Nanobody design against a Bacteroidaceae barstar domain-containing protein

The target is a barstar (barnase inhibitor) domain-containing protein from Bacteroidaceae.

Target sequence: MKGIFFVENSNEYRAPDTYLAYVSPVDDVQDLYVKLAETLDFPNYFGENWDALIDFYRDFTWIEQKAIVIFHENLSGLSDLELEKYLGCVLICLDTWSDGLEHCISFVFSHQDERRIFHILSDKMNEMRNV

Starting nanobody, numbered sequentially along its chain: QVQLQESGGGLVQAGGSLRLSCAASGSNFSDRQHGWYRQAPGKQRELLASILPLNIAIYADSVKDRFTISRDNAKNTVYLQINSLKPEDTAVYYCNSYLLLDDGTVDDYWGQGTQVTVSS

Modelled complex:
Amino acid sequence: MKGIFFVENSNEYRAPDTYLAYVSPVDDVQDLYVKLAETLDFPNYFGENWDALIDFYRDFTWIEQKAIVIFHENLSGLSDLELEKYLGCVLICLDTWSDGLEHCISFVFSHQDERRIFHILSDKMNEMRNV
Amino acid sequence: QVQLQESGGGLVQAGGSLRLSCAASGSNFSDRQHGWYRQAPGKQRELLASILPLNIAIYADSVKDRFTISRDNAKNTVYLQINSLKPEDTAVYYCNSYLLLDDGTVDDYWGQGTQVTVSS
């Protein structure tokens, strides 16, 4: 899967000409919305729902850097269903920018969340392949 | 499929420097996450540094001031510059290449390792 990466422990990042968005551990989905809006500098009209998040993940016109990296330190505060919905947004975002012309997007997750994320992504990819 | 070959190890005096190289064969080098690990005798393998596409580098706290990871997509090669070497840096150093595939499985490859020995 292009654009999805896992790292051990958040330490030091060096990323020239890149917008780095750090999301600290989230307590729940509302906290996720607030933290994403802050670190990605969402316009004030963010409605705080999955559809609104998808709209912003497809937009990014307010970010000047071509490369955008969204780091998630810990997603254990989300239920499996909530994480599945968020990862759906992640996949839509990566698909939207897959040509790399206006933006190049990377999502970096913690190894702490790796097993949950692999399970959900594997299910979604298998569902997409099964007609 | 990816094949990885490390080089640049050897014997060095404490305080010295080495530059390790990891030559990769296969496709998708520029899209992959690459990393350097080491394993000393009797110890667990530890991550030292990772490099993502767009040259985003991530370091373990233990080495962040002395080690620098880089990549050259034109040469399909990952580098680890290791400076101010100490006897405790003596280990086999491994290159890793990682990609999450579209079916949700992990495409994970390791080199054979290169020995670094630091004498006091």

Every structure and binding outcome here is computed rather than measured.

Variant 1. D103→V replaces a CDR3 aspartate that only grazes target S122 and R129. The variant is predicted to bind less strongly than the best design so far, the starting nanobody, which stays. Its position on the target is uncertain, so no new contacts can be assigned. Aspartate may suit this peripheral site because it tolerates water and complements the nearby arginine, while valine does neither.

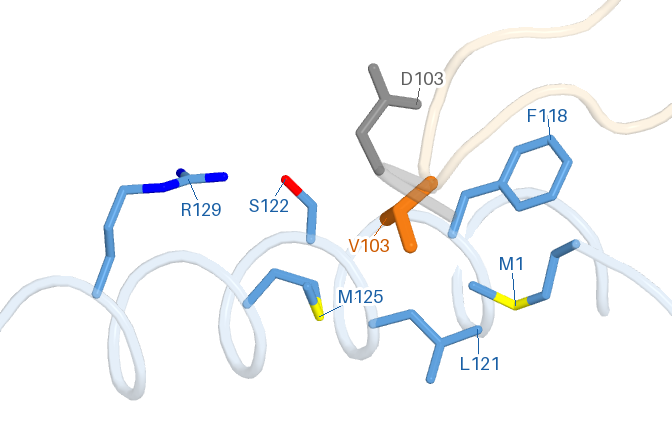
D103→V near target S122, M125 and R129, with the old side chain gray, the new one orange and target residues blue. Throughout, dashed lines are the polar contacts of just the one model drawn; some don't hold up in repeat predictions, and the text doesn't count them.

Variant 2. P53→W and L54→V in CDR2 come with D103→R. P53 rests on target F5, L54 brushes target A67 and C104, and D103 lies at the rim. Against the best design so far, the changes are predicted to make a much poorer binder, with no reliable placement. Tryptophan may crowd F5, and arginine could repel target R129, but neither effect is isolated.

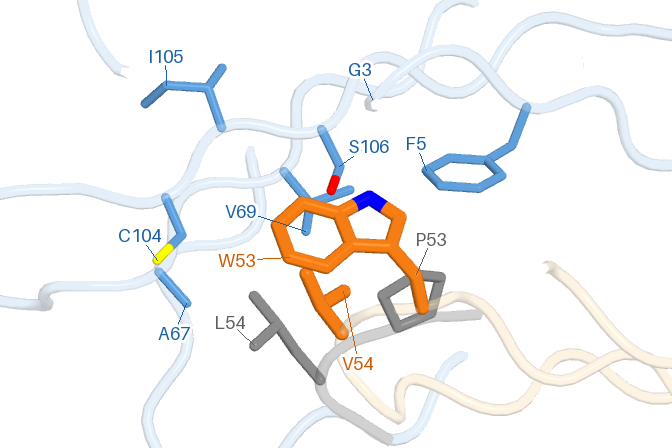
P53→W and L54→V, laid onto the earlier design's pose, near target F5, A67 and C104.

Variant 3. N55→A in CDR2 joins L100→P and L101→I in CDR3. N55 skims target R14, A15 and P16, and L101 skims M1. L100 lies against target M1, I4 and F118 and shares a backbone hydrogen bond with M1. In sum, the prediction is a setback, and the binding geometry is unresolved. Proline is a plausible cause, since it lacks an amide hydrogen and restricts the backbone where it pairs with the target.

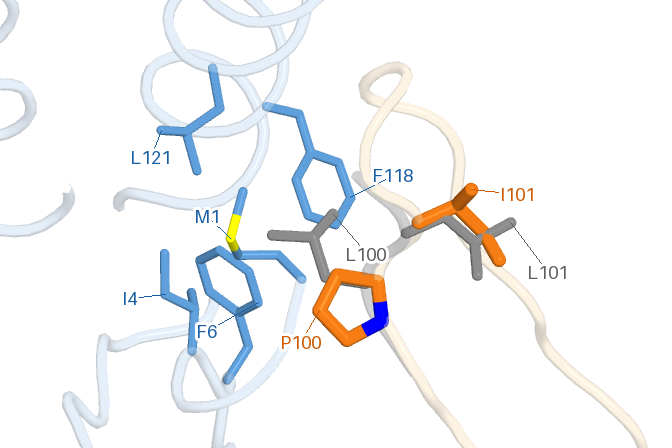
L100→P and L101→I, laid onto the earlier design's pose, near target M1, I4 and F118.

Variant 4. P53→T alone changes the proline that sits against target F5. The predicted verdict is reduced binding, and the model cannot settle where the variant sits. Proline offers a compact nonpolar face to the aromatic ring and stiffens CDR2, and threonine probably gives up some of both.

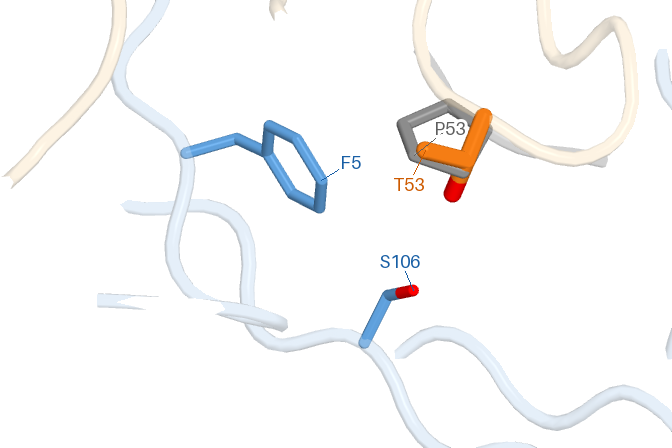
P53→T beside target F5 and S106.

Variant 5. D31→E in CDR1 accompanies A57→R and Y59→K in CDR2. D31 forms a salt bridge with target K2. The backbones of A57 and Y59 hydrogen-bond to those of target R14 and E12, respectively, and Y59 also leans on R14. In this binder, the changes are predicted to reduce binding, leaving no trustworthy complex. Added positive charge near R14 may be unfavorable, though the longer acid at 31 could also contribute.

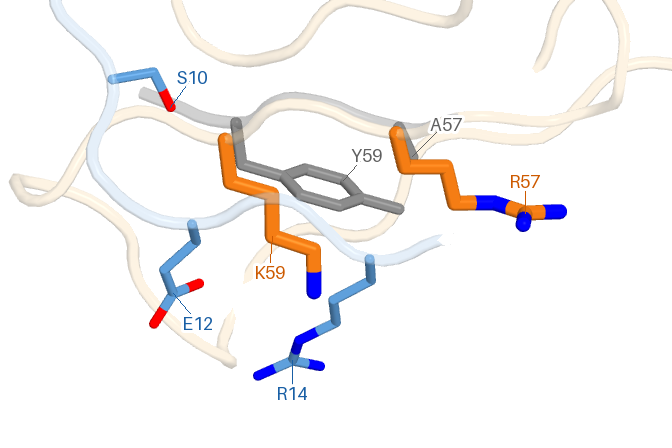
Y59→K and A57→R near target S10, E12 and R14.

Variant 6. L54→I, I58→N and L100→V alter a marginal CDR2 contact with target A67 and C104, a closer one with V7 and Y13, and the CDR3 contact with M1, I4 and F118. The variant is expected to bind less strongly than the best design so far. Its interface cannot be read with confidence, but asparagine and valine may cover less of the target than the residues they replace.

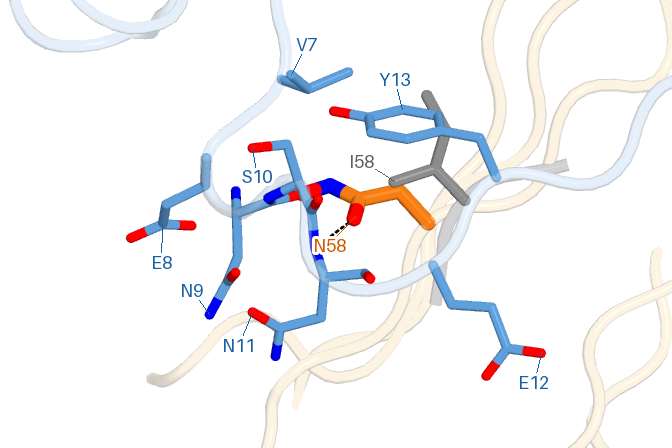
I58→N beside target V7, N9 and Y13.

Variant 7. I56→T and I58→T come with L100→Y. I56 nestles against target A15 and V69, I58 against V7 and Y13, and L100 against M1, I4 and F118. Relative to the best design so far, this is predicted to be a poorer binder, without a dependable orientation. The threonines reduce the nonpolar surface of CDR2, and tyrosine may be too large for the leucine's site. Either could account for the loss.

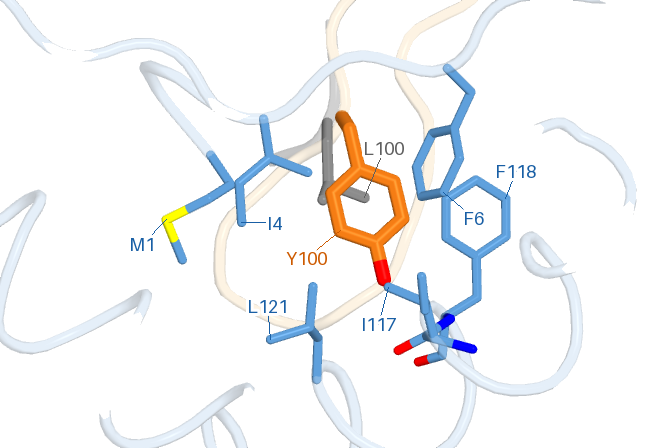
L100→Y, laid onto the earlier design's pose, near target M1, I4, F6 and F118.

Variant 8. P53→I, D103→Q and V106→F change the binder's contact with target F5, the aspartate near S122 and R129, and a CDR3 valine resting on F118. The computed result is a large setback, and the variant cannot be placed reliably. Removing the proline and removing the aspartate have each been unfavorable alone, so phenylalanine need not be responsible.

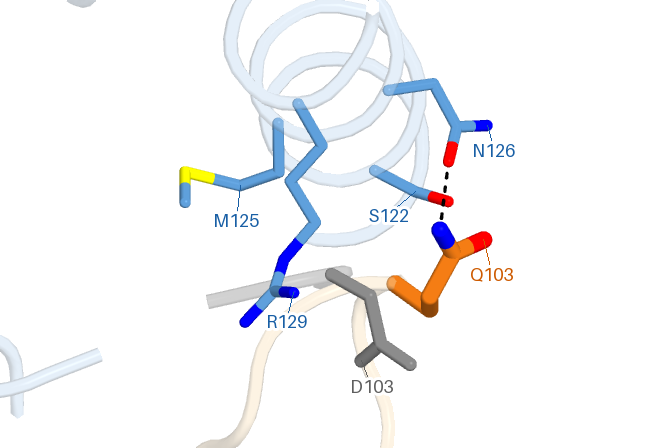
D103→Q near target S122, N126 and R129.

Variant 9. L52→V in CDR2 joins L101→Y and V106→Y in CDR3. L52 lies on target F5, L101 grazes M1, and V106 meets F118. The verdict from modelling is reduced binding, with the arrangement of the complex in doubt. Valine may fall short of F5, or the tyrosines may crowd the CDR3 side of the interface.

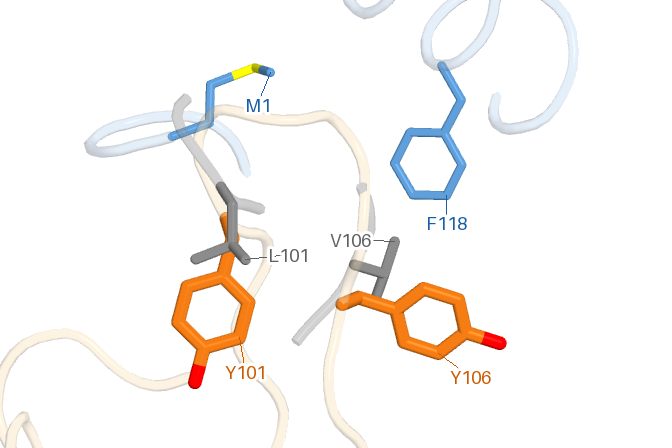
V106→Y and L101→Y near target M1 and F118.

Variant 10. Q33→L in CDR1 comes with Y59→H and D103→L. Q33 hydrogen-bonds to the backbone of target F6, Y59 pairs with the E12 backbone and lies along R14, and D103 remains peripheral. Together they are predicted to reduce binding sharply, and no clear binding mode emerges. Leucine cannot make the glutamine's hydrogen bond, a plausible cost on top of losing D103.

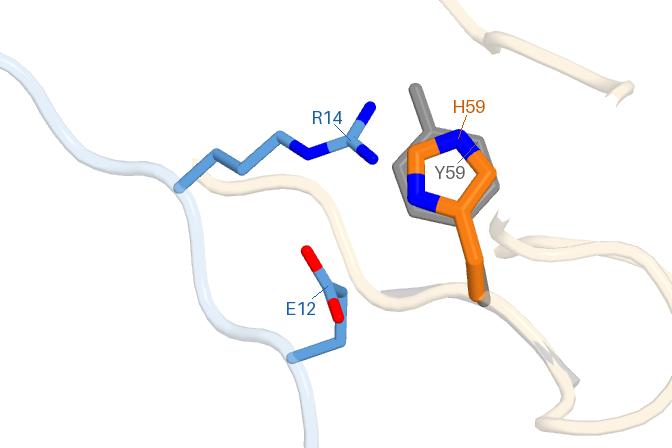
Y59→H near target E12 and R14.

Variant 11. L54→R, L100→I and G104→V are made together. L54 only brushes target A67 and C104, L100 holds M1, I4 and F118, and binder G104, in CDR3, skims F118 and S122. The variant is predicted to bind far more strongly and becomes the best design so far. R54 lies against target C104 and hydrogen-bonds to target S106. I100 keeps the leucine's contacts and also reaches F6. Binder V104 covers F118, L121, S122 and M125, a largely nonpolar helical surface that glycine left mostly open. That added burial is an attractive explanation, although the changes share the credit.

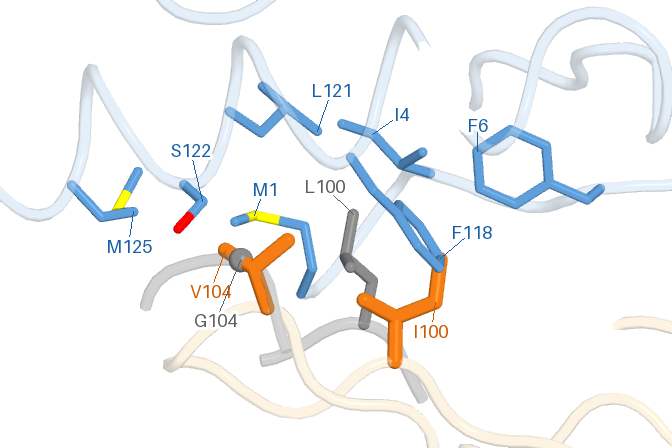
L100→I and G104→V near target I4, F6, F118, L121 and M125.

Variant 12. A57→V enlarges a residue whose contact with target R14 is a hydrogen bond between backbones. Against the best design so far, it is predicted to leave a much poorer binder, with no credible placement. Valine can form the same backbone bond, so the contacts do not explain the loss.

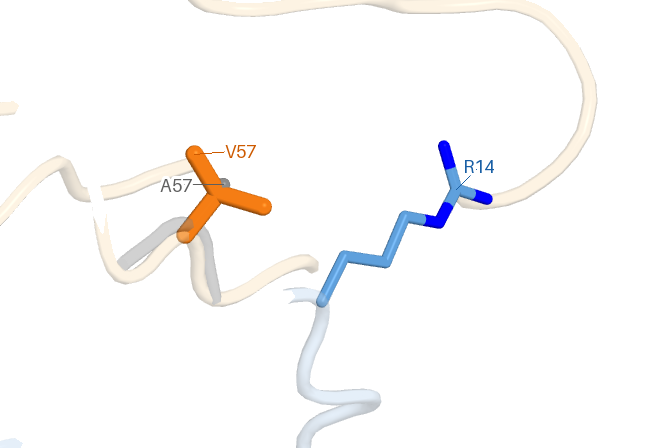
A57→V, laid onto the earlier design's pose, beside target R14.

Variant 13. P53→N changes the residue against target F5, with nothing else altered. The prediction amounts to a large setback, and the docking is uncertain. As with threonine, a polar and less constrained residue probably serves both the aromatic contact and the loop shape poorly. The unfavorable variants carrying tryptophan and isoleucine also fit a preference for proline itself.

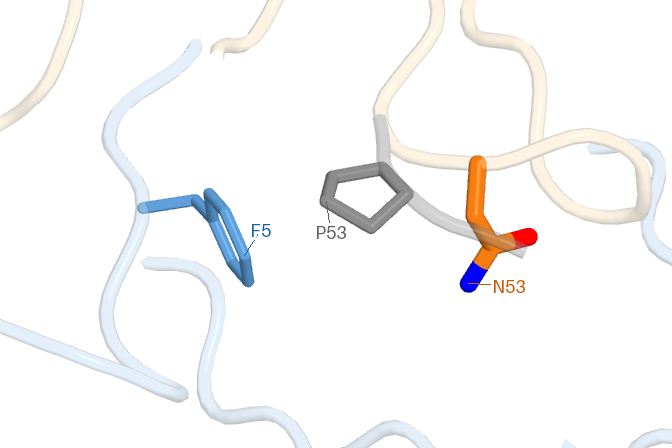
P53→N, laid onto the earlier design's pose, beside target F5.

Variant 14. L52→A, I100→D and D103→I are combined. L52 rests on target F5, I100 bonds to the M1 backbone and sits among M1, I4, F6 and F118, and D103 now grazes only R129. The computed verdict is greatly reduced binding, without a well-defined complex. Aspartate would put a charge in a hydrophobic site and alanine would uncover part of F5, but their effects cannot be separated from that of losing D103.

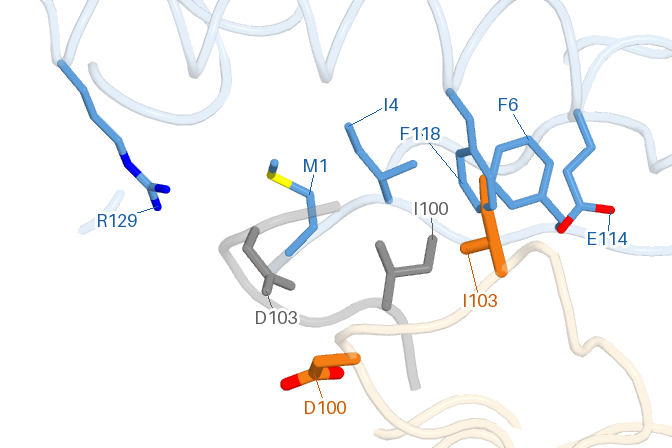
I100→D and D103→I, laid onto the earlier design's pose, near target I4, F6, F118 and R129.

Variant 15. Y98→R changes a CDR3 tyrosine that lay against target F6 at the start and now hydrogen-bonds to E114. In this binder, the change is predicted to boost binding, making it the best design so far. R98 forms a salt bridge with E114. Since nothing else is changed, the gain belongs to this position, and it probably comes from meeting the acidic helix residue with a complementary charge.

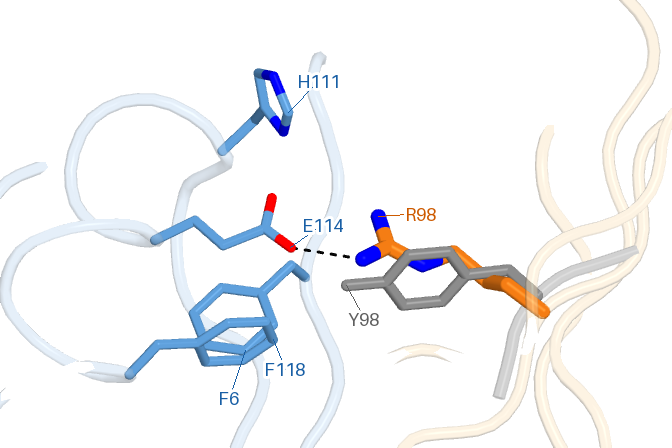
Y98→R near target F6, H111, E114 and F118.

Variant 16. D31→W, I58→N and V104→D are made together. D31 now only skims target K2 and F5, I58 contacts V7, S10 and Y13, and binder V104 covers F118, L121, S122 and M125. The variant is expected to bind far less strongly than the best design so far, and its contacts cannot be trusted. Burying aspartate against the nonpolar helix face is a likely penalty, though asparagine at 58 also appeared in an earlier unfavorable combination.

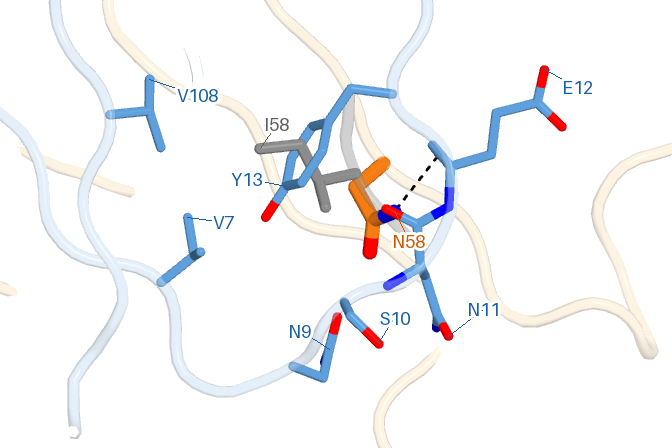
I58→N near target V7, S10 and Y13.

Variant 17. A57→I and I58→H come with I100→L, which restores the starting residue. A57 pairs with the backbone of target R14, I58 touches V7, S10 and Y13, and I100 contacts M1, I4, F6 and F118. Against the best design so far, the variant is predicted to be a better binder, and it is carried forward. I57 keeps the backbone bond, and L100 keeps the isoleucine's contacts apart from F6. H58 lies against target N9, E12 and Y13 and hydrogen-bonds to the N11 backbone. Elsewhere, binder D31 regains its salt bridge with K2, and I56 reaches Y13. Binder Y59 loses its backbone bond to E12, while framework D61 leaves N11 and approaches the like-charged E12. Histidine may suit this polar loop by combining a flat ring with hydrogen bonding, but no change is isolated. Why isoleucine is tolerated at 57 when valine was not remains unexplained.

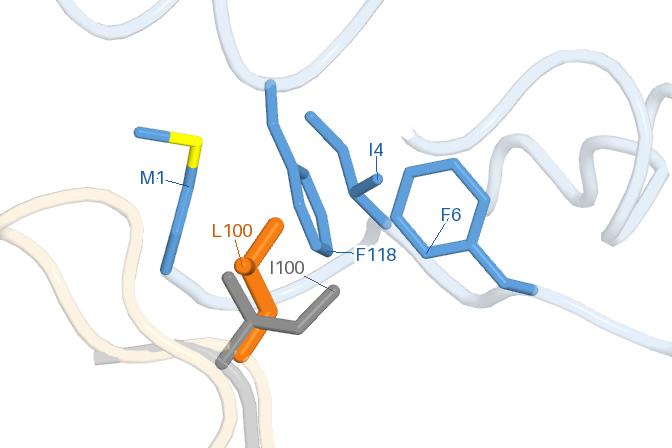
I100→L near target M1, I4, F6 and F118.

Variant 17 is the best design overall, with a confidently modelled interface and far better predicted binding than the start. It carries L54→R, A57→I, I58→H, Y98→R and G104→V.

Final sequence: QVQLQESGGGLVQAGGSLRLSCAASGSNFSDRQHGWYRQAPGKQRELLASILPRNIIHYADSVKDRFTISRDNAKNTVYLQINSLKPEDTAVYYCNSRLLLDDVTVDDYWGQGTQVTVSS

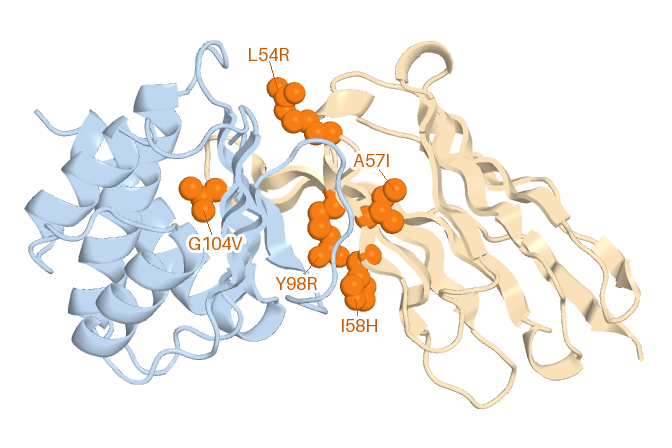
The whole final complex, with the target pale blue, the binder pale orange and the side chains that differ from the start as orange spheres.

On the target's helical side, the predictions favor moderately sized aliphatic residues in CDR3. Leucine or isoleucine at binder position 100 fits against target M1, I4 and F118 while pairing with the M1 backbone. Valine at 104 covers F118, L121 and S122, and valine at 106 also meets F118. Arginine at 98 is the only gain shown by a lone change, although its salt bridge with E114 is not evident in the final model. Aspartate is favored at 103 despite its slight contact.

Along the target's first strand and the following loop, the predictions favor binder L52 and P53 against F5, Q33 bonded to the F6 backbone, and D31 paired with K2. They also favor a nonpolar residue at 56 against Y13, A15 and V69, backbone pairing between 57 and R14, and tyrosine at 59 along R14. Arginine at 54, against target C104, and histidine at 58, against the polar loop, are supported only in combination.

The clearest changes to avoid, on these predictions, are replacing P53 and putting valine at 57 or 103. With less certainty, because they came in groups, the predictions also disfavor aspartate at 100 or 104, proline, valine or tyrosine at 100, aromatics at 106, smaller residues at 52, and asparagine or threonine at 58.